Designing a minibinder for a bacterial NIPSNAP domain-containing protein

This site on a bacterial NIPSNAP domain-containing protein poses a problem of mixed chemistry. Its helices and strand present oily side chains, amides, acids and exposed backbone close together, and a binder must make up for the water it displaces from any polar group it covers.

Target sequence: MVYLQASIKLRPGTLPQFVSLLNQLTPLVGKHGWKLLGSYASAIGRLNTVVDLWELPDPNALQAALSDPEMQKFAPQINEVIEDETLALLMKLPIG

Starting binder, a helical protein of 84 residues: SLAQKALAALLGVPPTRRAFKWFLSIARQSRGISRRLKRRGREFYRRFRERMAAEGEELSEEERAALDRKLAEVLALPVVEDEQ

The two are predicted to dock like this:
Amino acid sequence: MVYLQASIKLRPGTLPQFVSLLNQLTPLVGKHGWKLLGSYASAIGRLNTVVDLWELPDPNALQAALSDPEMQKFAPQINEVIEDETLALLMKLPIG
Amino acid sequence: SLAQKALAALLGVPPTRRAFKWFLSIARQSRGISRRLKRRGREFYRRFRERMAAEGEELSEEERAALDRKLAEVLALPVVEDEQ
């Protein structure tokens, strides 16, 4: 399992559009084994910031999703909502 | 390493703007990168630029400069061995 954190800077005022977009994208990337573990908007700190956590079966799932024409159709909508993205790869700690 | 596998996977997609930006985002945070991934990253950027030109699109001067700087940072990372 691979864990992906996306730190997202939204364009001002686009949080509702982001939520709608995420709801549409989640089932599409789900075909490639992506699972949304959580999506969290800043309550305190930087405004217009969202952190998404994803579980992927392996790094090839990145390639599969980005190569999918259905996902590529969303590029204009993504650009209208998301100003920037910073990705991190995470490992799950073995905690009980 | 997991980072090198993710970078290799990203460089295997069509050379879109988003794919290259994701590659840069992960690679820039790496402690080192293989010679092969550096070469593939340069080639991916070239193909991305060619694709944009073929589609009649241009990067703004600001975006081009930002991508050039980020790629230069990646190419300057310490060289590490390729993952098997």

Every structure and binding effect described here is computed, not measured. Each mutant is made from the baseline, the best design so far, and compared with it. Edits always refer to the binder.

1. What does G12K do at the end of the binder's first helix? Result: it scores about level with the baseline and is not kept. Glycine's backbone hydrogen bond to target Q63 gives way to lysine packing against the same residue, apparently an even trade.

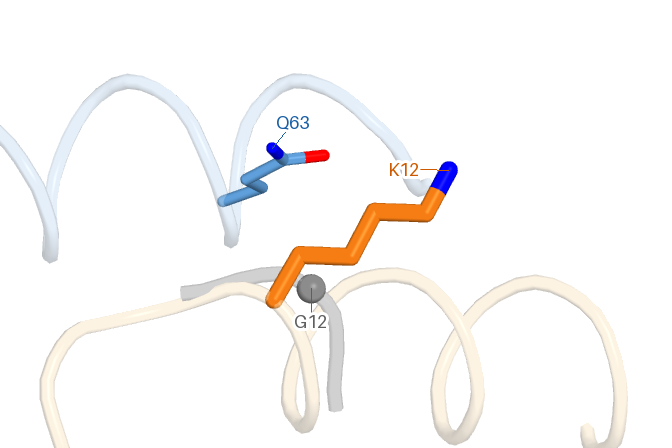
G12K beside target Q63, with the old residue in gray, the new one in orange and the target in blue. Throughout, dashed lines are the polar contacts of just the one model drawn; the text goes by what most predictions agree on, which may be fewer bonds.

2. How does L2Y+Q29E fare, with an edit in each of the first two helices? Result: the pair is computed to be unfavorable. Tyrosine keeps leucine's contacts with target V2 and P59 but loses L89, while glutamate gives up glutamine's hydrogen bond to the target L87 backbone. Glutamate cannot donate that kind of bond, which may contribute. New packing of binder A6 on target L89 and binder W22 on target E85 does not compensate.

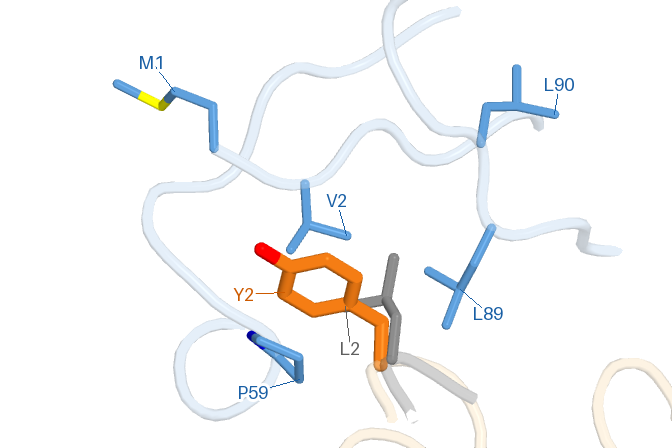
L2Y with target M1, V2, P59, L89 and L90.

3. What follows from A9F+L10K in the first helix? Result: the mutant is far less likely to bind, by the model. Binder A9 grazes target P59, N60 and Q63 in the baseline, and binder L10 rests against target L62. The mutant cannot be placed reliably, so crowding by the ring and burial of the charge are only possibilities.

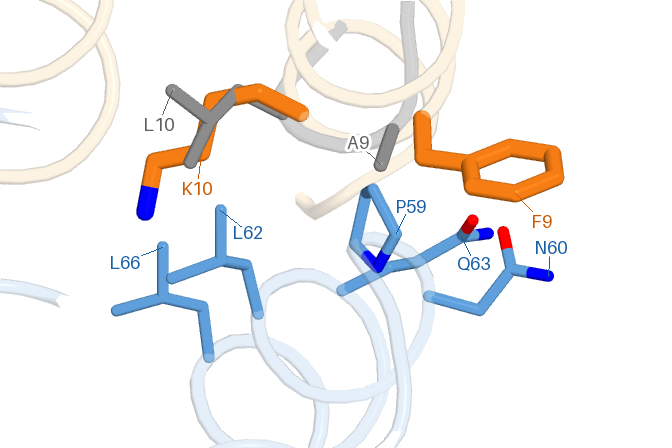
A9F+L10K laid onto the baseline pose, with target P59, N60, L62, Q63 and L66.

4. What about A9Q+V13E, in the first helix and the loop after it? Result: it scores far below the baseline. No dependable binding arrangement emerges. The original valine lies against target Q63 and L66, where a charge may suit the leucine poorly, though A9Q could share the blame.

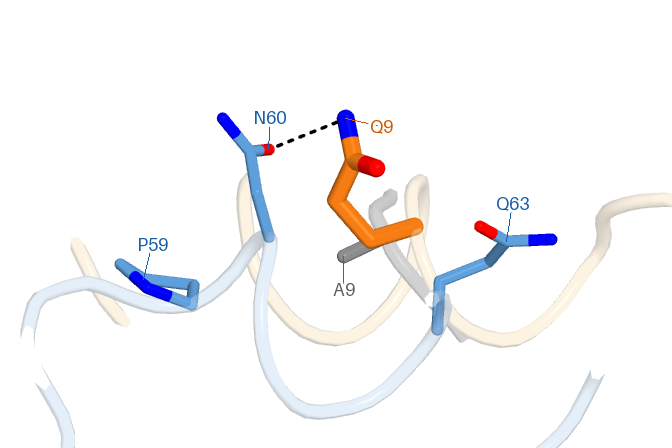
A9Q with target P59, N60 and Q63.

5. How does the complex respond to A6E+R18Y? Result: the edits are predicted to destabilize it greatly. In the baseline's second helix, R18 meets target I78 and forms a salt bridge with E85, while A6 of the first helix sits near target P59, L62 and L89. The mutant's placement is uncertain, but tyrosine cannot form that bridge, and glutamate would face nonpolar neighbors.

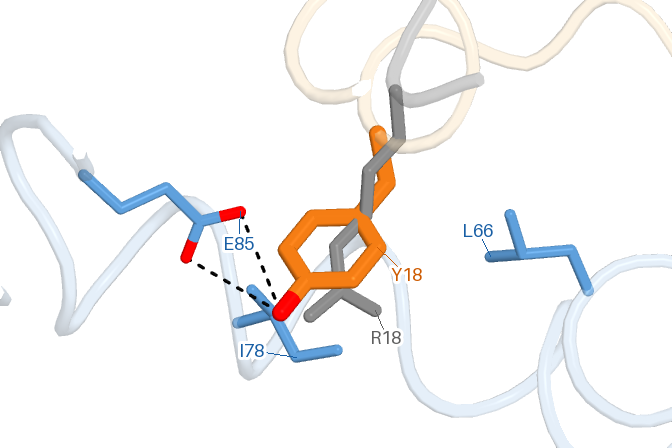
R18Y with target L66, I78 and E85.

6. Where does L10Y+I26M land? Result: far below the baseline, by the model. The replaced side chains both touch target leucines, L10 meeting L62 and I26, in the second helix, meeting L87 and L89. A broad phenol or a flexible methionine may fit less well, but there is no trustworthy pose to check.

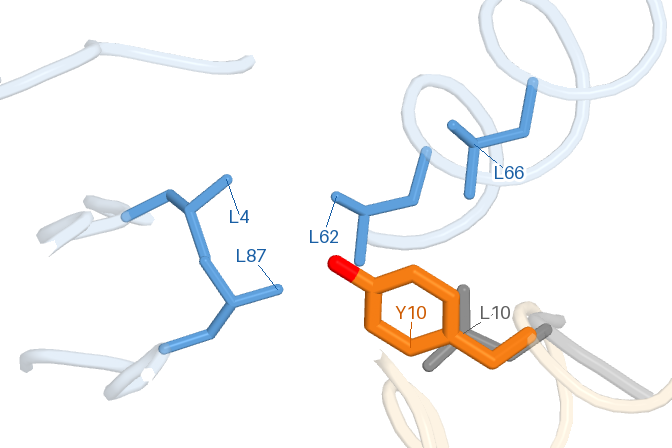
L10Y with target L4, L62, L66 and L87.

7. What happens with G12Y? Result: the edit is computed to be unfavorable. The backbone hydrogen bond to target Q63 disappears and tyrosine only brushes that residue, although binder K70 gains a salt bridge with target D84. Unlike lysine earlier, the ring seems to offer little local packing in exchange.

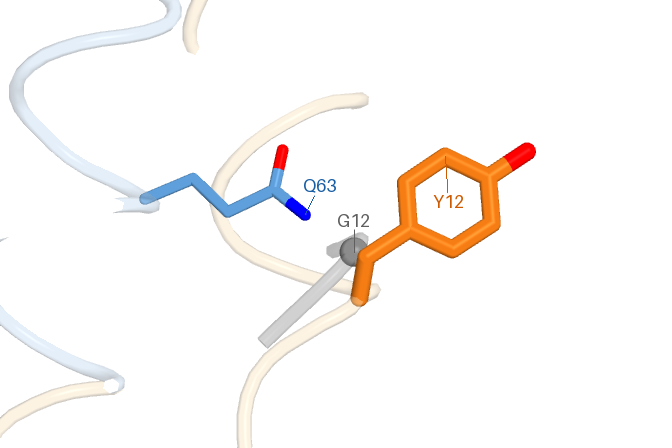
G12Y with target Q63.

8. What is the effect of L10G alone? Result: the mutant is less likely to bind, by the model. Glycine removes the side chain that meets target L62, and the binder's position becomes uncertain. Leucine probably supplies nonpolar packing, support for the helix, or both.

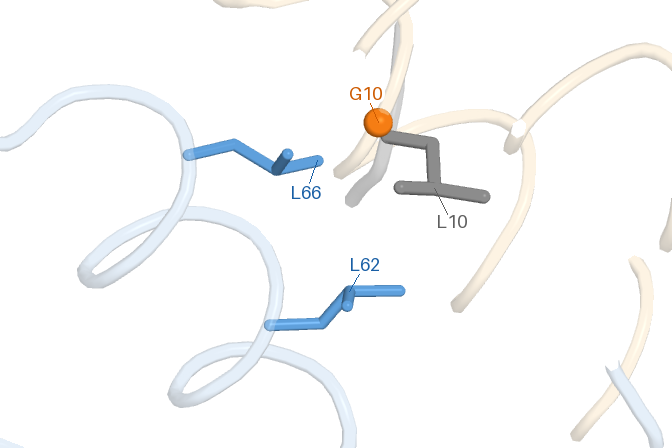
L10G with target L62 and L66.

9. How does A3P+I26L compare? Result: it scores above the baseline, and both edits are carried forward. Near the start of the first helix, proline gives up alanine's faint contact with target L89. Leucine at 26 keeps target L87 and exchanges L89 for A88. Its shape may suit the strand better, but the edits are not tested separately.

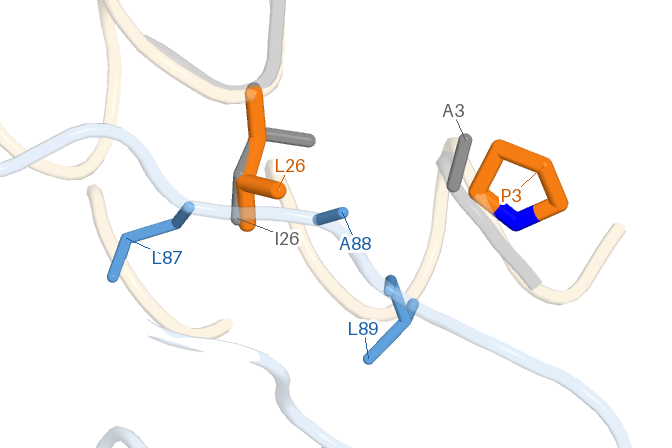
A3P+I26L with target L87, A88 and L89.

10. What comes of A6V+A9L in the first helix? Result: the pair is predicted to stabilize the complex and joins the baseline. Valine turns glancing contacts with target P59 and L89 into packing. Leucine extends alanine's contact with target P59 to N60 and Q63, with a backbone hydrogen bond to Q63. The larger nonpolar side chains plausibly fill spare room. Elsewhere, binder T16 and R51 reach target Q72, binder L2 stops packing against target V2 and P59, and binder G12 loses its bond to target Q63.

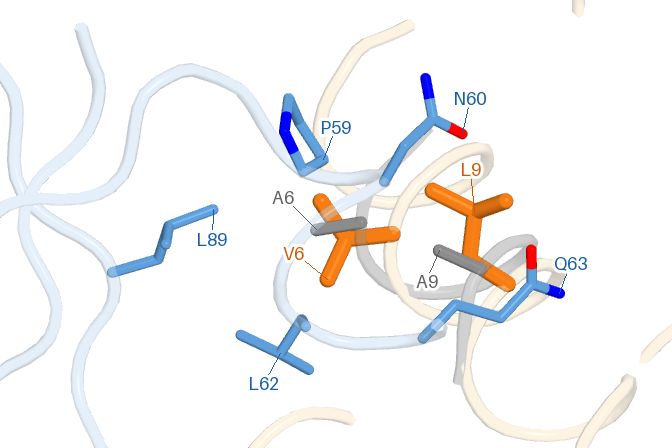
A6V+A9L with target P59, N60, L62, Q63 and L89.

11. What does R18V do in the second helix? Result: it is computed to be roughly neutral, and arginine stays. Valine retains contact with target I78 but loses the E85 salt bridge. New packing of binder R17 against target N79 and binder W22 against target E85 may offset the loss.

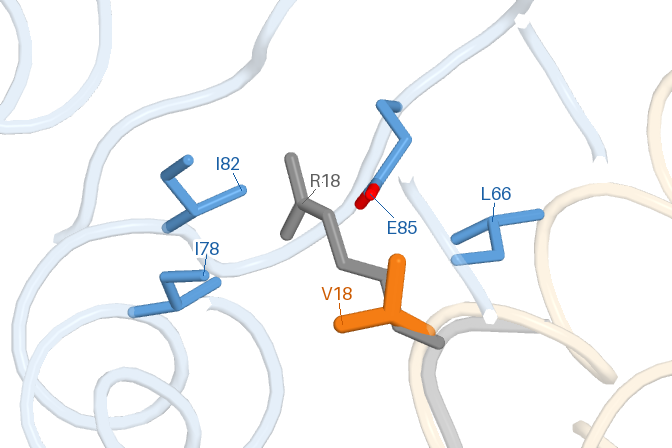
R18V with target L66, I78, I82 and E85.

12. How does L2E+W22D fare? Result: it is computed to be strongly unfavorable. In the second helix, W22 spans target W34, L62, L66 and L87 and hydrogen-bonds to E85. Aspartate keeps only the L87 packing and puts a negative charge beside E85, while binder R18 loses target I78. Position 2 gives up just a faint touch on target P59, so W22D is the likelier cause, though it is not isolated.

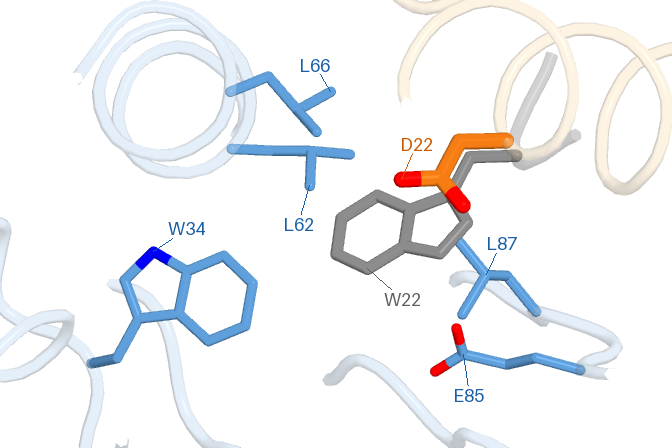
W22D with target W34, L62, L66, E85 and L87.

13. What about L10R+A19L, across the first two helices? Result: the model makes this mutant far less likely to bind. In the baseline, L10 lightly touches target L62 and L66, and A19 sits against target L66. Added charge or bulk may disrupt this oily patch, but the mutant's pose is too uncertain to tell.

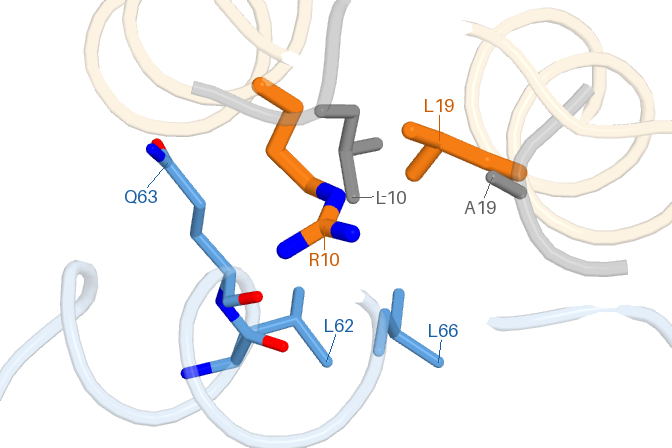
L10R+A19L with target L62, Q63 and L66.

14. What follows from T16I+L26Q? Result: a large destabilization of the complex is predicted. The loop threonine contacts target Q72, and the leucine covers target L87 and A88. An amide may be a poor partner for those nonpolar side chains, although without a reliable structure the loop edit also remains suspect.

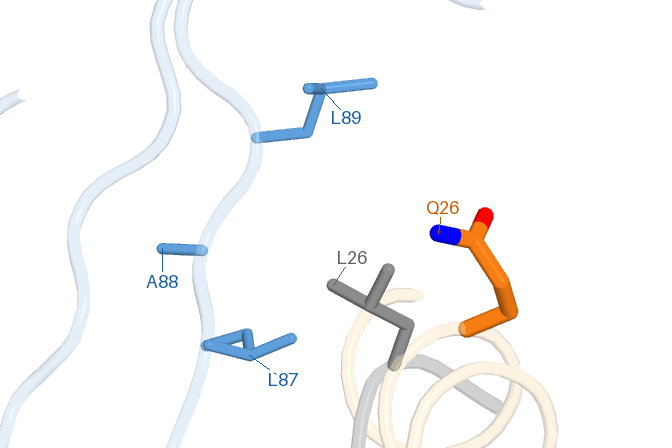
L26Q laid onto the baseline pose, with target L87, A88 and L89.

15. Where does V13A, in the loop, land? Result: it scores above the baseline and is kept. Alanine holds valine's contact with target L66 and drops Q63, while binder R17 gains target N79 and binder R18 gains target L66. A smaller, still nonpolar side chain may let the neighboring helix settle closer.

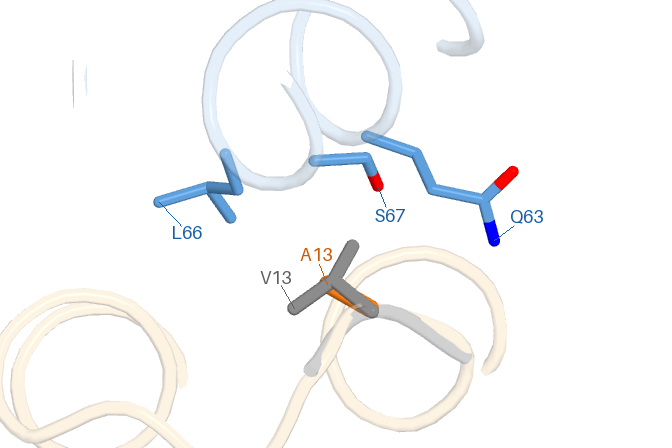
V13A with target Q63, L66 and S67.

16. What happens with L9E+L10K in the first helix? Result: the pair is computed to be highly unfavorable, so the baseline stands. Charges replace the leucine lying across target P59, N60 and Q63 and the one near target L62 and L66. No credible pose results, perhaps because these charges are costly to remove from water.

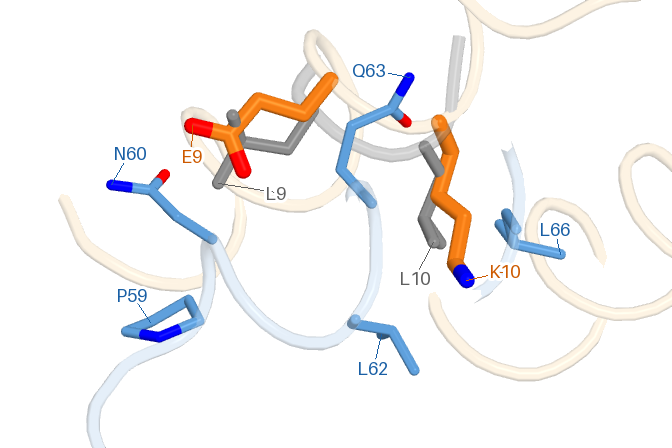
L9E+L10K with target P59, N60, L62, Q63 and L66.

The best design is mutant 15, carrying A3P+A6V+A9L+V13A+I26L. By the model, it is far more likely to bind than the starting design, and its interface is predicted with confidence.

Final sequence: SLPQKVLALLLGAPPTRRAFKWFLSLARQSRGISRRLKRRGREFYRRFRERMAAEGEELSEEERAALDRKLAEVLALPVVEDEQ

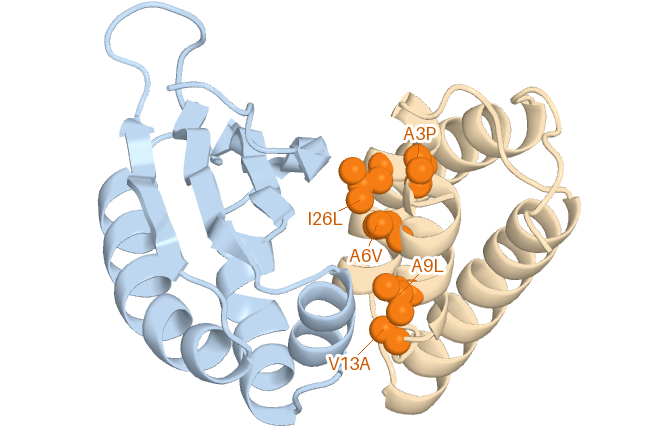
The final complex, with the target in pale blue, the binder in pale orange and side chains that differ from the start as orange spheres.

The predictions favor a nonpolar center with polar contacts around it. Binder W22 covers target W34, L62, L66 and L87 while hydrogen-bonding to E85. Around it, they favor aliphatic side chains in the binder: valine at 6 and leucine at 9 over target P59, leucine at 10 near target L62, leucine at 26 on the strand, and small alanines at 13 and 19 against target L66. At the rim, binder S25 and Q29 hydrogen-bond to the target L87 backbone, R51 bonds to target Q72, and K70 pairs with target D84, while the salt bridge from binder R18 appears replaceable.

The predictions disfavor glycine at binder position 10 and tyrosine at 12. They also argue against charge at 6, 9, 10, 13 or 22 and a polar side chain at 26, although those warnings rest on paired edits.